Researcher: A tryptophan stands out at this helical site on the bacterial DUF86 domain-containing protein, and the binder is an antibody Fv.

Target: MGQRESNLLWLRDMLDHILSCQQQLEWTTDSQAVHVLTEVMLRDLDRCQRLCQGIHRRAEQHATAV

Starting binder: VH: QVQLVQSGAEVKKPGSSVKVSCKASGYSFTNSVIHWVRQAPGQGLEWMGIINGYSGTTYYNQRFKGRVTITADESTSTAYMELSSLRSEDTAVYYCARESHSSLALAYWGQGTLVTVSS VL: DIVMTQTPLSLSVTPGQPASISCRSSQSLLDINGNTFLHWYLQKPGQSPQLLIYKASNRASGVPDRFSGSGSGTDFTLKISRVEAEDVGVYYCMQNLDLPETFGQGTKLEIK

The predicted pose of the binder on its target:
């Protein structure tokens, strides 16, 4: 599997996990559960951003070289 | 309290495979990203790959050329790393480590598993 | 792959004296929001690595304030203001901005 395909699979999985956490937040009011779910979402959002930045940077490198 | 407990030391012959386990406790496994890192005797740390505990999606260091397989069993909160076609240079301590949500760094490490490959 | 280069590879320090370790990356470790994805680990003799500094300058829980990290972009420094005997071990920088994640070669700290 190529690097780009692996990065896109990870991006999809992080987005799916964020959605799963959001859906759980609709049903829980326990403050500890909310804290954990939002921490996970913040981590996943950060990984999404890093994955996107890597894809974007590699696209810029190709555009600059051409 | 987060703990990562790894399986015991192994002695293997060249050409065989080894599977190291890493059991997580004190935190939800589905919310964990687990890394595998190895260290040959007297050498530095070498990153092997990661697995998403939620989905089982992996990313491998290409240096291992498909010899490494990382898996997870959510029901037992255990991650596994299997290294195939072992060579003497694969003699190393193998670590699992977990990302902390707040630091995004490897805040929790297993105790390490020594794998010795000799004929 | 992002290459991480540490200097020096070995360091011998008299107790109570300062120490400084450099780490350079082949690419900027700054993300688009201004966060720096450079971390420092200490591996004491016979132990697993432990996190010291995350995101260039933040001390991990339980890490003494004599440890500090600085730098941005591609040049980073770990400083120990006053070395103690318990600080002996190998120090690694590590980046997780991009996959594959990579470590520096390590810097061995010894007491004179």
């Amino acid at each position: 599997m190529g690097q780009r395909e692996s990065n896109l699979l990870w991006l999809r999985d992080m987005l799916d996990h964020i959605l799963s956490c959001q859906q759980q937040l609709e049903w829980t009011t326990d403050s500890q559960a909310v804290h954990v779910l939002t921490e996970v979402m913040l981590r996943d959002l950060d990984r999404c951003q890093r994955l996107c930045q890597g894809i974007h940077r590699r696209a810029e490198q190709h555009a600059t070289a051409v | 309290q987060v703990q990562l407990v790894q399986s015991g030391a192994e002695v293997k012959k060249p050409g065989s495979s080894v599977k190291v386990s890493c059991k997580a406790s004190g935190y939800s496994f589905t919310n964990s990203v687990i890394h595998w890192v190895r260290q040959a005797p007297g050498q530095g740390l070498e990153w092997m790959g990661i697995i998403n505990g939620y989905s089982g999606t992996t990313y491998y260091n290409q240096r291992f050329k498909g010899r490494v397989t990382i898996t997870a069993d959510e029901s037992t909160s255990t991650a596994y790393m299997e290294l195939s076609s072992l060579r003497s240079e694969d003699t190393a301590v193998y670590y699992c480590a977990r990302e902390s949500h707040s630091s995004l760094a490897l805040a929790y490490w297993g105790q390490g598993t020594l794998v010795t490959v000799s004929s | 792959d992002i290459v991480m280069t540490q200097t020096p590879l070995s360091l011998s320090v008299t107790p109570g004296q300062p120490a400084s370790i450099s780490c350079r990356s082949s690419q900027s470790l700054l993300d688009i929001n201004g966060n720096t994805f450079l971390h420092w680990y200490l591996q004491k003799p016979g132990q697993s690595p432990q996190l010291l500094i995350y995101k260039a300058s933040n001390r991990a829980s339980g890490v003494p304030d004599r440890f500090s990290g600085s730098g941005s972009g591609t040049d980073f420094t770990l400083k120990i203001s006053r070395v103690e005997a318990e600080d002996v071990g190998v120090y690694y920088c590590m980046q997780n901005l991009d996959l594959p994640e990579t470590f520096g070669q390590g810097t061995k700290l010894e007491i004179k």

Modeller: All structures and binding effects here are predictions, with no binder made or tested. H: and L: mark heavy and light chain residues, numbered sequentially along each chain. Unprefixed residues are the target's. The parent is the best design so far.

Researcher: What does N to S at position H:31 do?

Modeller: The asparagine hydrogen-bonds to H17, rests against V40 and bonds to R43 through backbone. The mutant scores level with the parent, which stays. Serine retains only the backbone bond, suggesting the other contacts are dispensable.

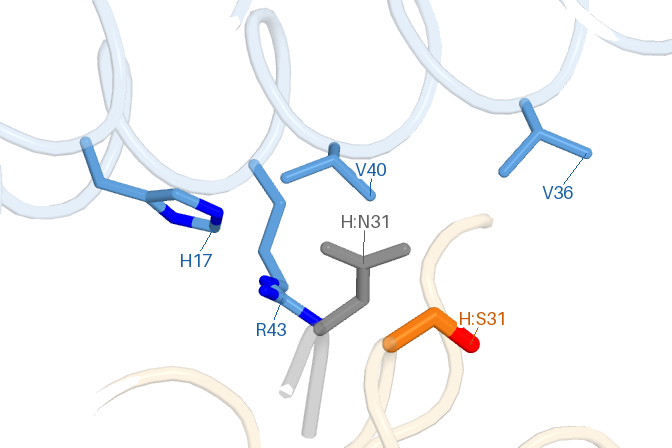
N to S at position H:31 near H17, V40 and R43, with the old side chain gray, the new orange and target residues blue. Only one of the repeated predictions is pictured each time, with dashes for its possible hydrogen bonds; the text counts only contacts that most of the models share.

Researcher: And N to Y at both L:33 and L:96?

Modeller: L:N33 hydrogen-bonds to Q49, and L:N96 has a backbone bond to R50. This mutant is less likely to bind, by the model. No reliable pose emerges. The rings may crowd the interface, but neither can be singled out.

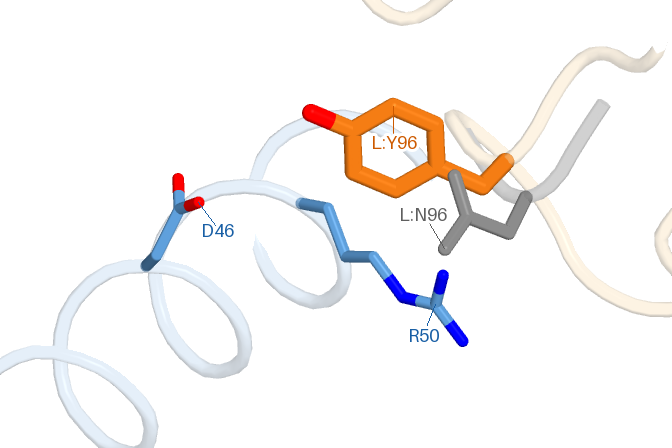
N to Y at position L:96, with D46 and R50.

Researcher: What about L to K at position L:30?

Modeller: The leucine has a backbone hydrogen bond to Q53. The predicted effect is neutral. Lysine keeps that bond, which presumably needs no particular side chain.

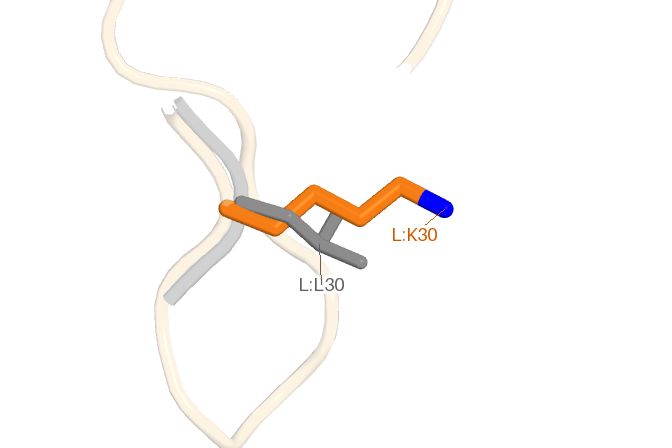
L to K at position L:30, with no target residue close enough to show.

Researcher: Y to F at position H:54?

Modeller: The tyrosine lies against D16, H17 and S20. Expected affinity hardly changes. Phenylalanine still meets H17 and S20, so the hydroxyl seems unnecessary.

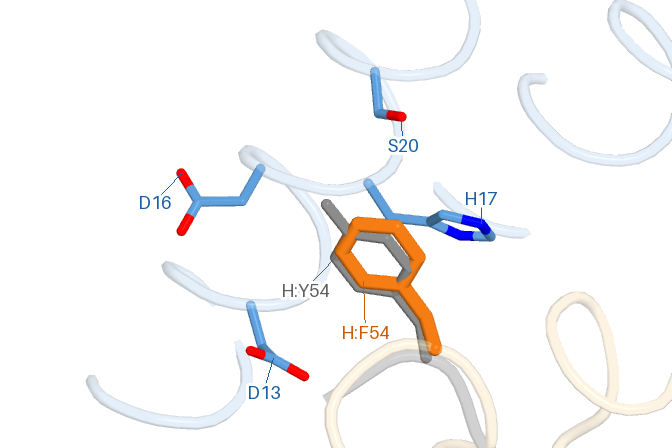
Y to F at position H:54, with D16, H17 and S20.

Researcher: How does Y to K at position H:59 fare?

Modeller: The tyrosine touches Q3 and S6, hydrogen-bonding to Q3. The mutant roughly ties with the parent. Lysine bonds to S6 and N7 instead, perhaps compensating for the lost packing.

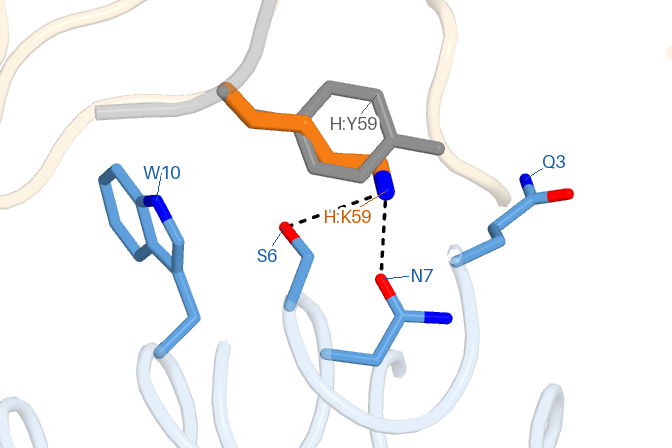
Y to K at position H:59, with Q3, S6 and N7.

Researcher: Take S to R at position H:55 with E to R at position H:99.

Modeller: H:S55 touches and hydrogen-bonds to D13, while H:E99 forms a salt bridge with R47. The mutant scores far below the parent, and its placement is uncertain. Reversing the charge opposite R47 could cause repulsion, though added bulk at H:55 may also contribute.

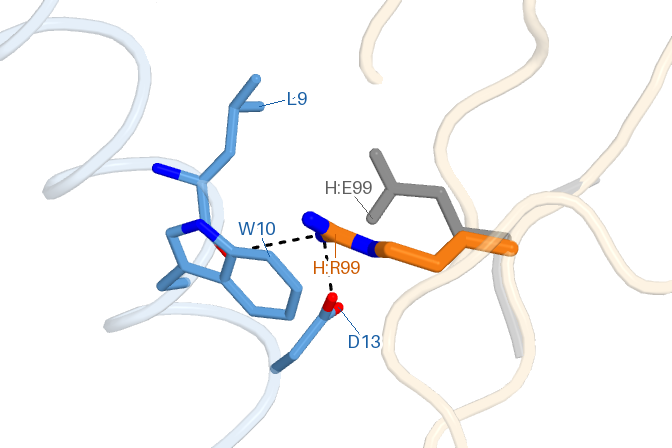
E to R at position H:99, with the old binder overlaid on the new pose beside L9, W10 and D13.

Researcher: And N to L at position L:96 with L to K at position L:99?

Modeller: The old residues make backbone hydrogen bonds to R50 and Q3, respectively. The predicted effect is negative, with no trustworthy pose to read. Lysine may be unwelcome among the target's arginines, but both mutants altering L:N96 lose ground, so that asparagine may matter too.

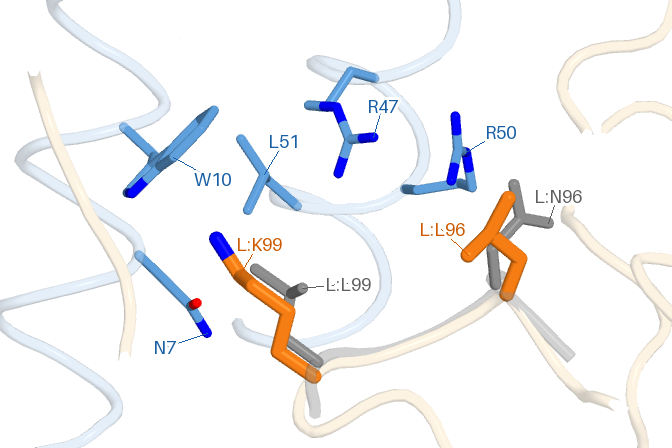
N to L at position L:96 and L to K at position L:99, with W10, R47, R50 and L51.

Researcher: What about H to N at position H:101?

Modeller: The histidine sits against E39, V40 and R43. This mutant scores far above the parent and takes its place. Asparagine still touches E39 and R43 and adds a hydrogen bond to R43. Its compact amide probably offers arginine a better-placed acceptor than the ring does.

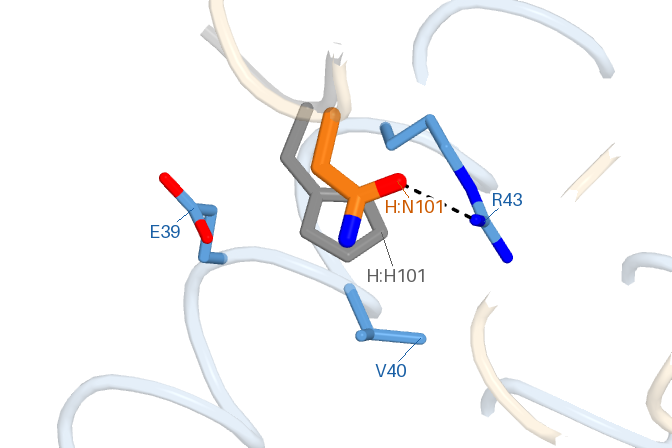
H to N at position H:101, with E39, V40 and R43.

Researcher: Then N to G at position H:101 with I to T at position L:32?

Modeller: H:N101 has those E39 and R43 contacts, while L:I32 leans on Q49 and has a backbone bond to Q53. The pair is inferior by the score. Glycine holds no steady contact, threonine hydrogen-bonds to Q49 while keeping the Q53 bond, and L:F37 leaves D46. Losing the amide is a plausible cause, though not an isolated one.

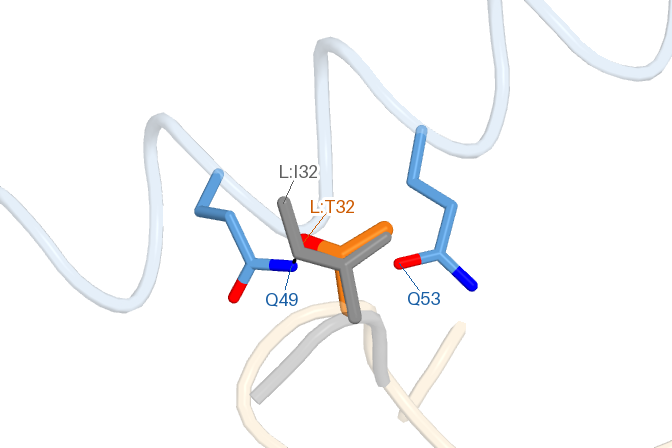
I to T at position L:32, with Q49 and Q53.

Researcher: D to M at position L:31?

Modeller: The aspartate lies near D46, another negative charge. The substitution is expected to reduce affinity. Methionine meets Q49 and R50, while elsewhere H:N31 regains a bond to H17 and H:Y54 loses S20. With the like charge gone, these contacts don't readily explain the decline.

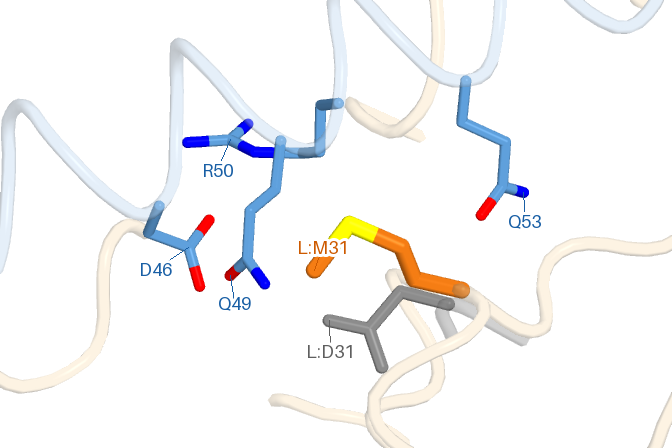
D to M at position L:31, with D46, Q49 and R50.

Researcher: How about N to I at position H:31 with N to D at position H:101?

Modeller: H:N31 touches V40 and has its backbone bond to R43, and H:N101 engages E39 and R43. The predicted effect is strongly negative. Isoleucine keeps only the backbone bond, and aspartate forms a salt bridge with R43. Repulsion from E39 might outweigh that bridge, but isoleucine's share is unknown.

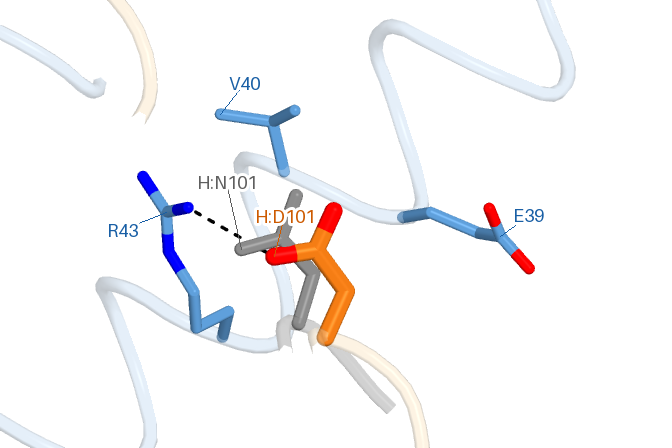
N to D at position H:101, with E39, V40 and R43.

Researcher: And Y to W at position H:54 with L to F at position L:99?

Modeller: In this parent, the tyrosine contacts H17 and S20, and the leucine has its backbone bond to Q3. The mutant is superior by the score and becomes the parent. Tryptophan spans M14, H17 and R43, phenylalanine nestles against W10, R47 and L51, and H:N31 engages H17 again. Larger aromatic faces likely fill these surfaces better, though either substitution could carry the gain.

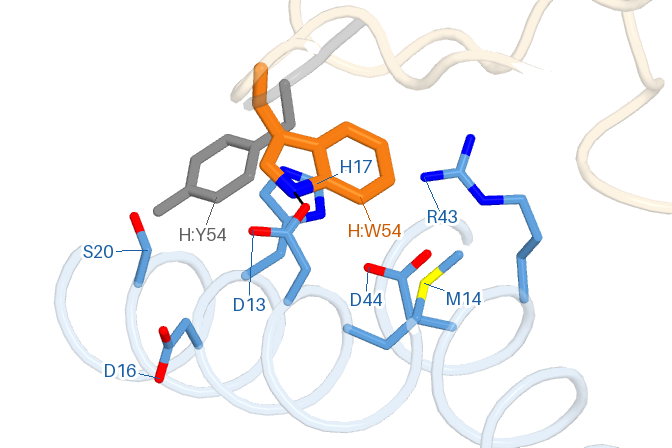
Y to W at position H:54, with M14, H17 and R43.

Researcher: What does D to M at position L:31 do in this parent?

Modeller: Here the aspartate, still near D46, also hydrogen-bonds to Q49. Predicted binding is about unchanged. Methionine lies along Q49, R50 and Q53, perhaps trading the bond for comparable packing. The same substitution can thus fare differently in different parents.

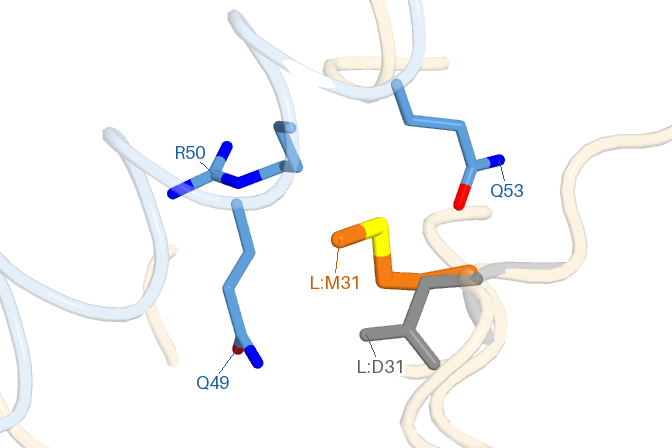
D to M at position L:31, with Q49, R50 and Q53.

Researcher: F to Y at position L:37?

Modeller: The phenylalanine rests against D46 and R50. The mutant scores alongside the parent, which stays. Tyrosine keeps both contacts and adds a hydrogen bond to D46, which may only repay the cost of shedding water.

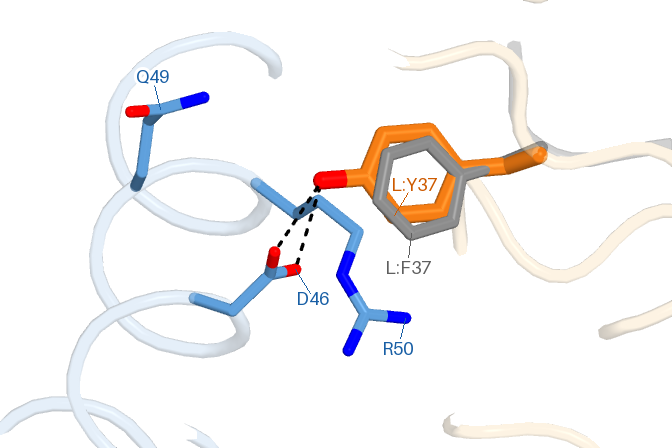
F to Y at position L:37, with D46, Q49 and R50.

Researcher: What about V to I at position H:33?

Modeller: The valine only grazes W10 and R43. This substitution is expected to enhance affinity and is carried forward. Isoleucine presses against R43, which H:W54 no longer touches. The extra carbon probably closes a small gap.

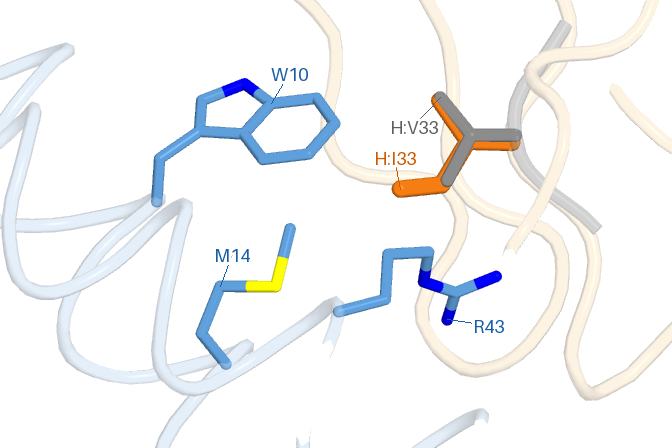
V to I at position H:33, with W10, M14 and R43.

Researcher: And F to Y at position L:37 in this parent?

Modeller: The ring again starts against D46 and R50, and the predicted effect is neutral, so phenylalanine stays. Tyrosine adds its D46 bond, but L:L30 loses its Q53 bond and L:I32 its Q49 contact, possibly cancelling any benefit.

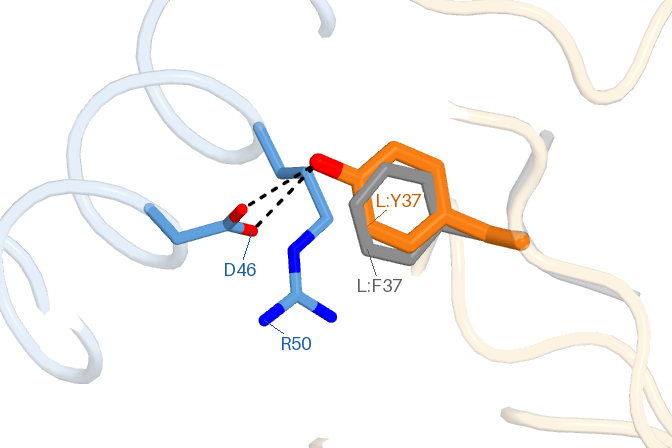
F to Y at position L:37, with D46 and R50.

Researcher: Which design ranks highest overall?

Modeller: The one combining H:I33, H:W54, H:N101 and L:F99. It scores far above the start, and its interface is predicted with confidence.

Its sequence: VH: QVQLVQSGAEVKKPGSSVKVSCKASGYSFTNSIIHWVRQAPGQGLEWMGIINGWSGTTYYNQRFKGRVTITADESTSTAYMELSSLRSEDTAVYYCARESNSSLALAYWGQGTLVTVSS VL: DIVMTQTPLSLSVTPGQPASISCRSSQSLLDINGNTFLHWYLQKPGQSPQLLIYKASNRASGVPDRFSGSGSGTDFTLKISRVEAEDVGVYYCMQNLDFPETFGQGTKLEIK

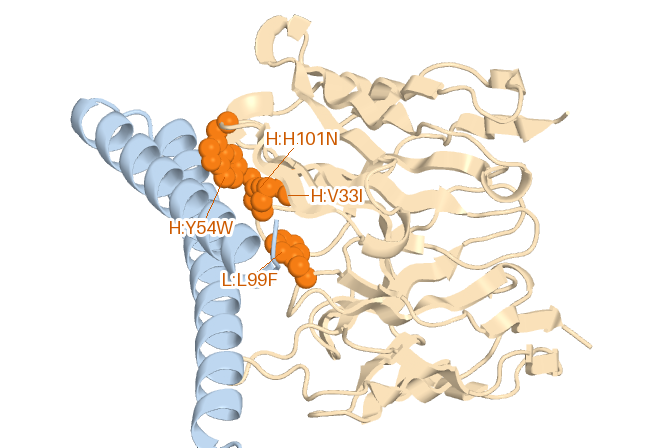
The final complex, target pale blue and binder pale orange, with side chains that differ from the start as orange spheres.

Researcher: So what does this target want from a binder?

Modeller: The predictions favor a small, neutral hydrogen-bond acceptor at H:101 and isoleucine at H:33, both meeting R43 and each supported by a single substitution. They also favor large aromatics, judged only as a pair, at H:54 against M14 and H17 and at L:99 against W10, R47 and L51.

Around these, the best design keeps H:I50, H:N52 and H:T57 against W10, and small hydroxyl residues at H:55 and H:57 bonding to D13. Acids answer the arginines, with H:E99 and L:E101 facing R47 and L:D98 facing R57 and R58.

Paired substitutions suggest avoiding glycine or aspartate at H:101, arginines at H:55 and H:99, lysine at L:99, and bulkier replacements for L:N33 and L:N96. An added contact alone is no guide, since neither methionine at L:31 nor tyrosine at L:37 improves predicted binding.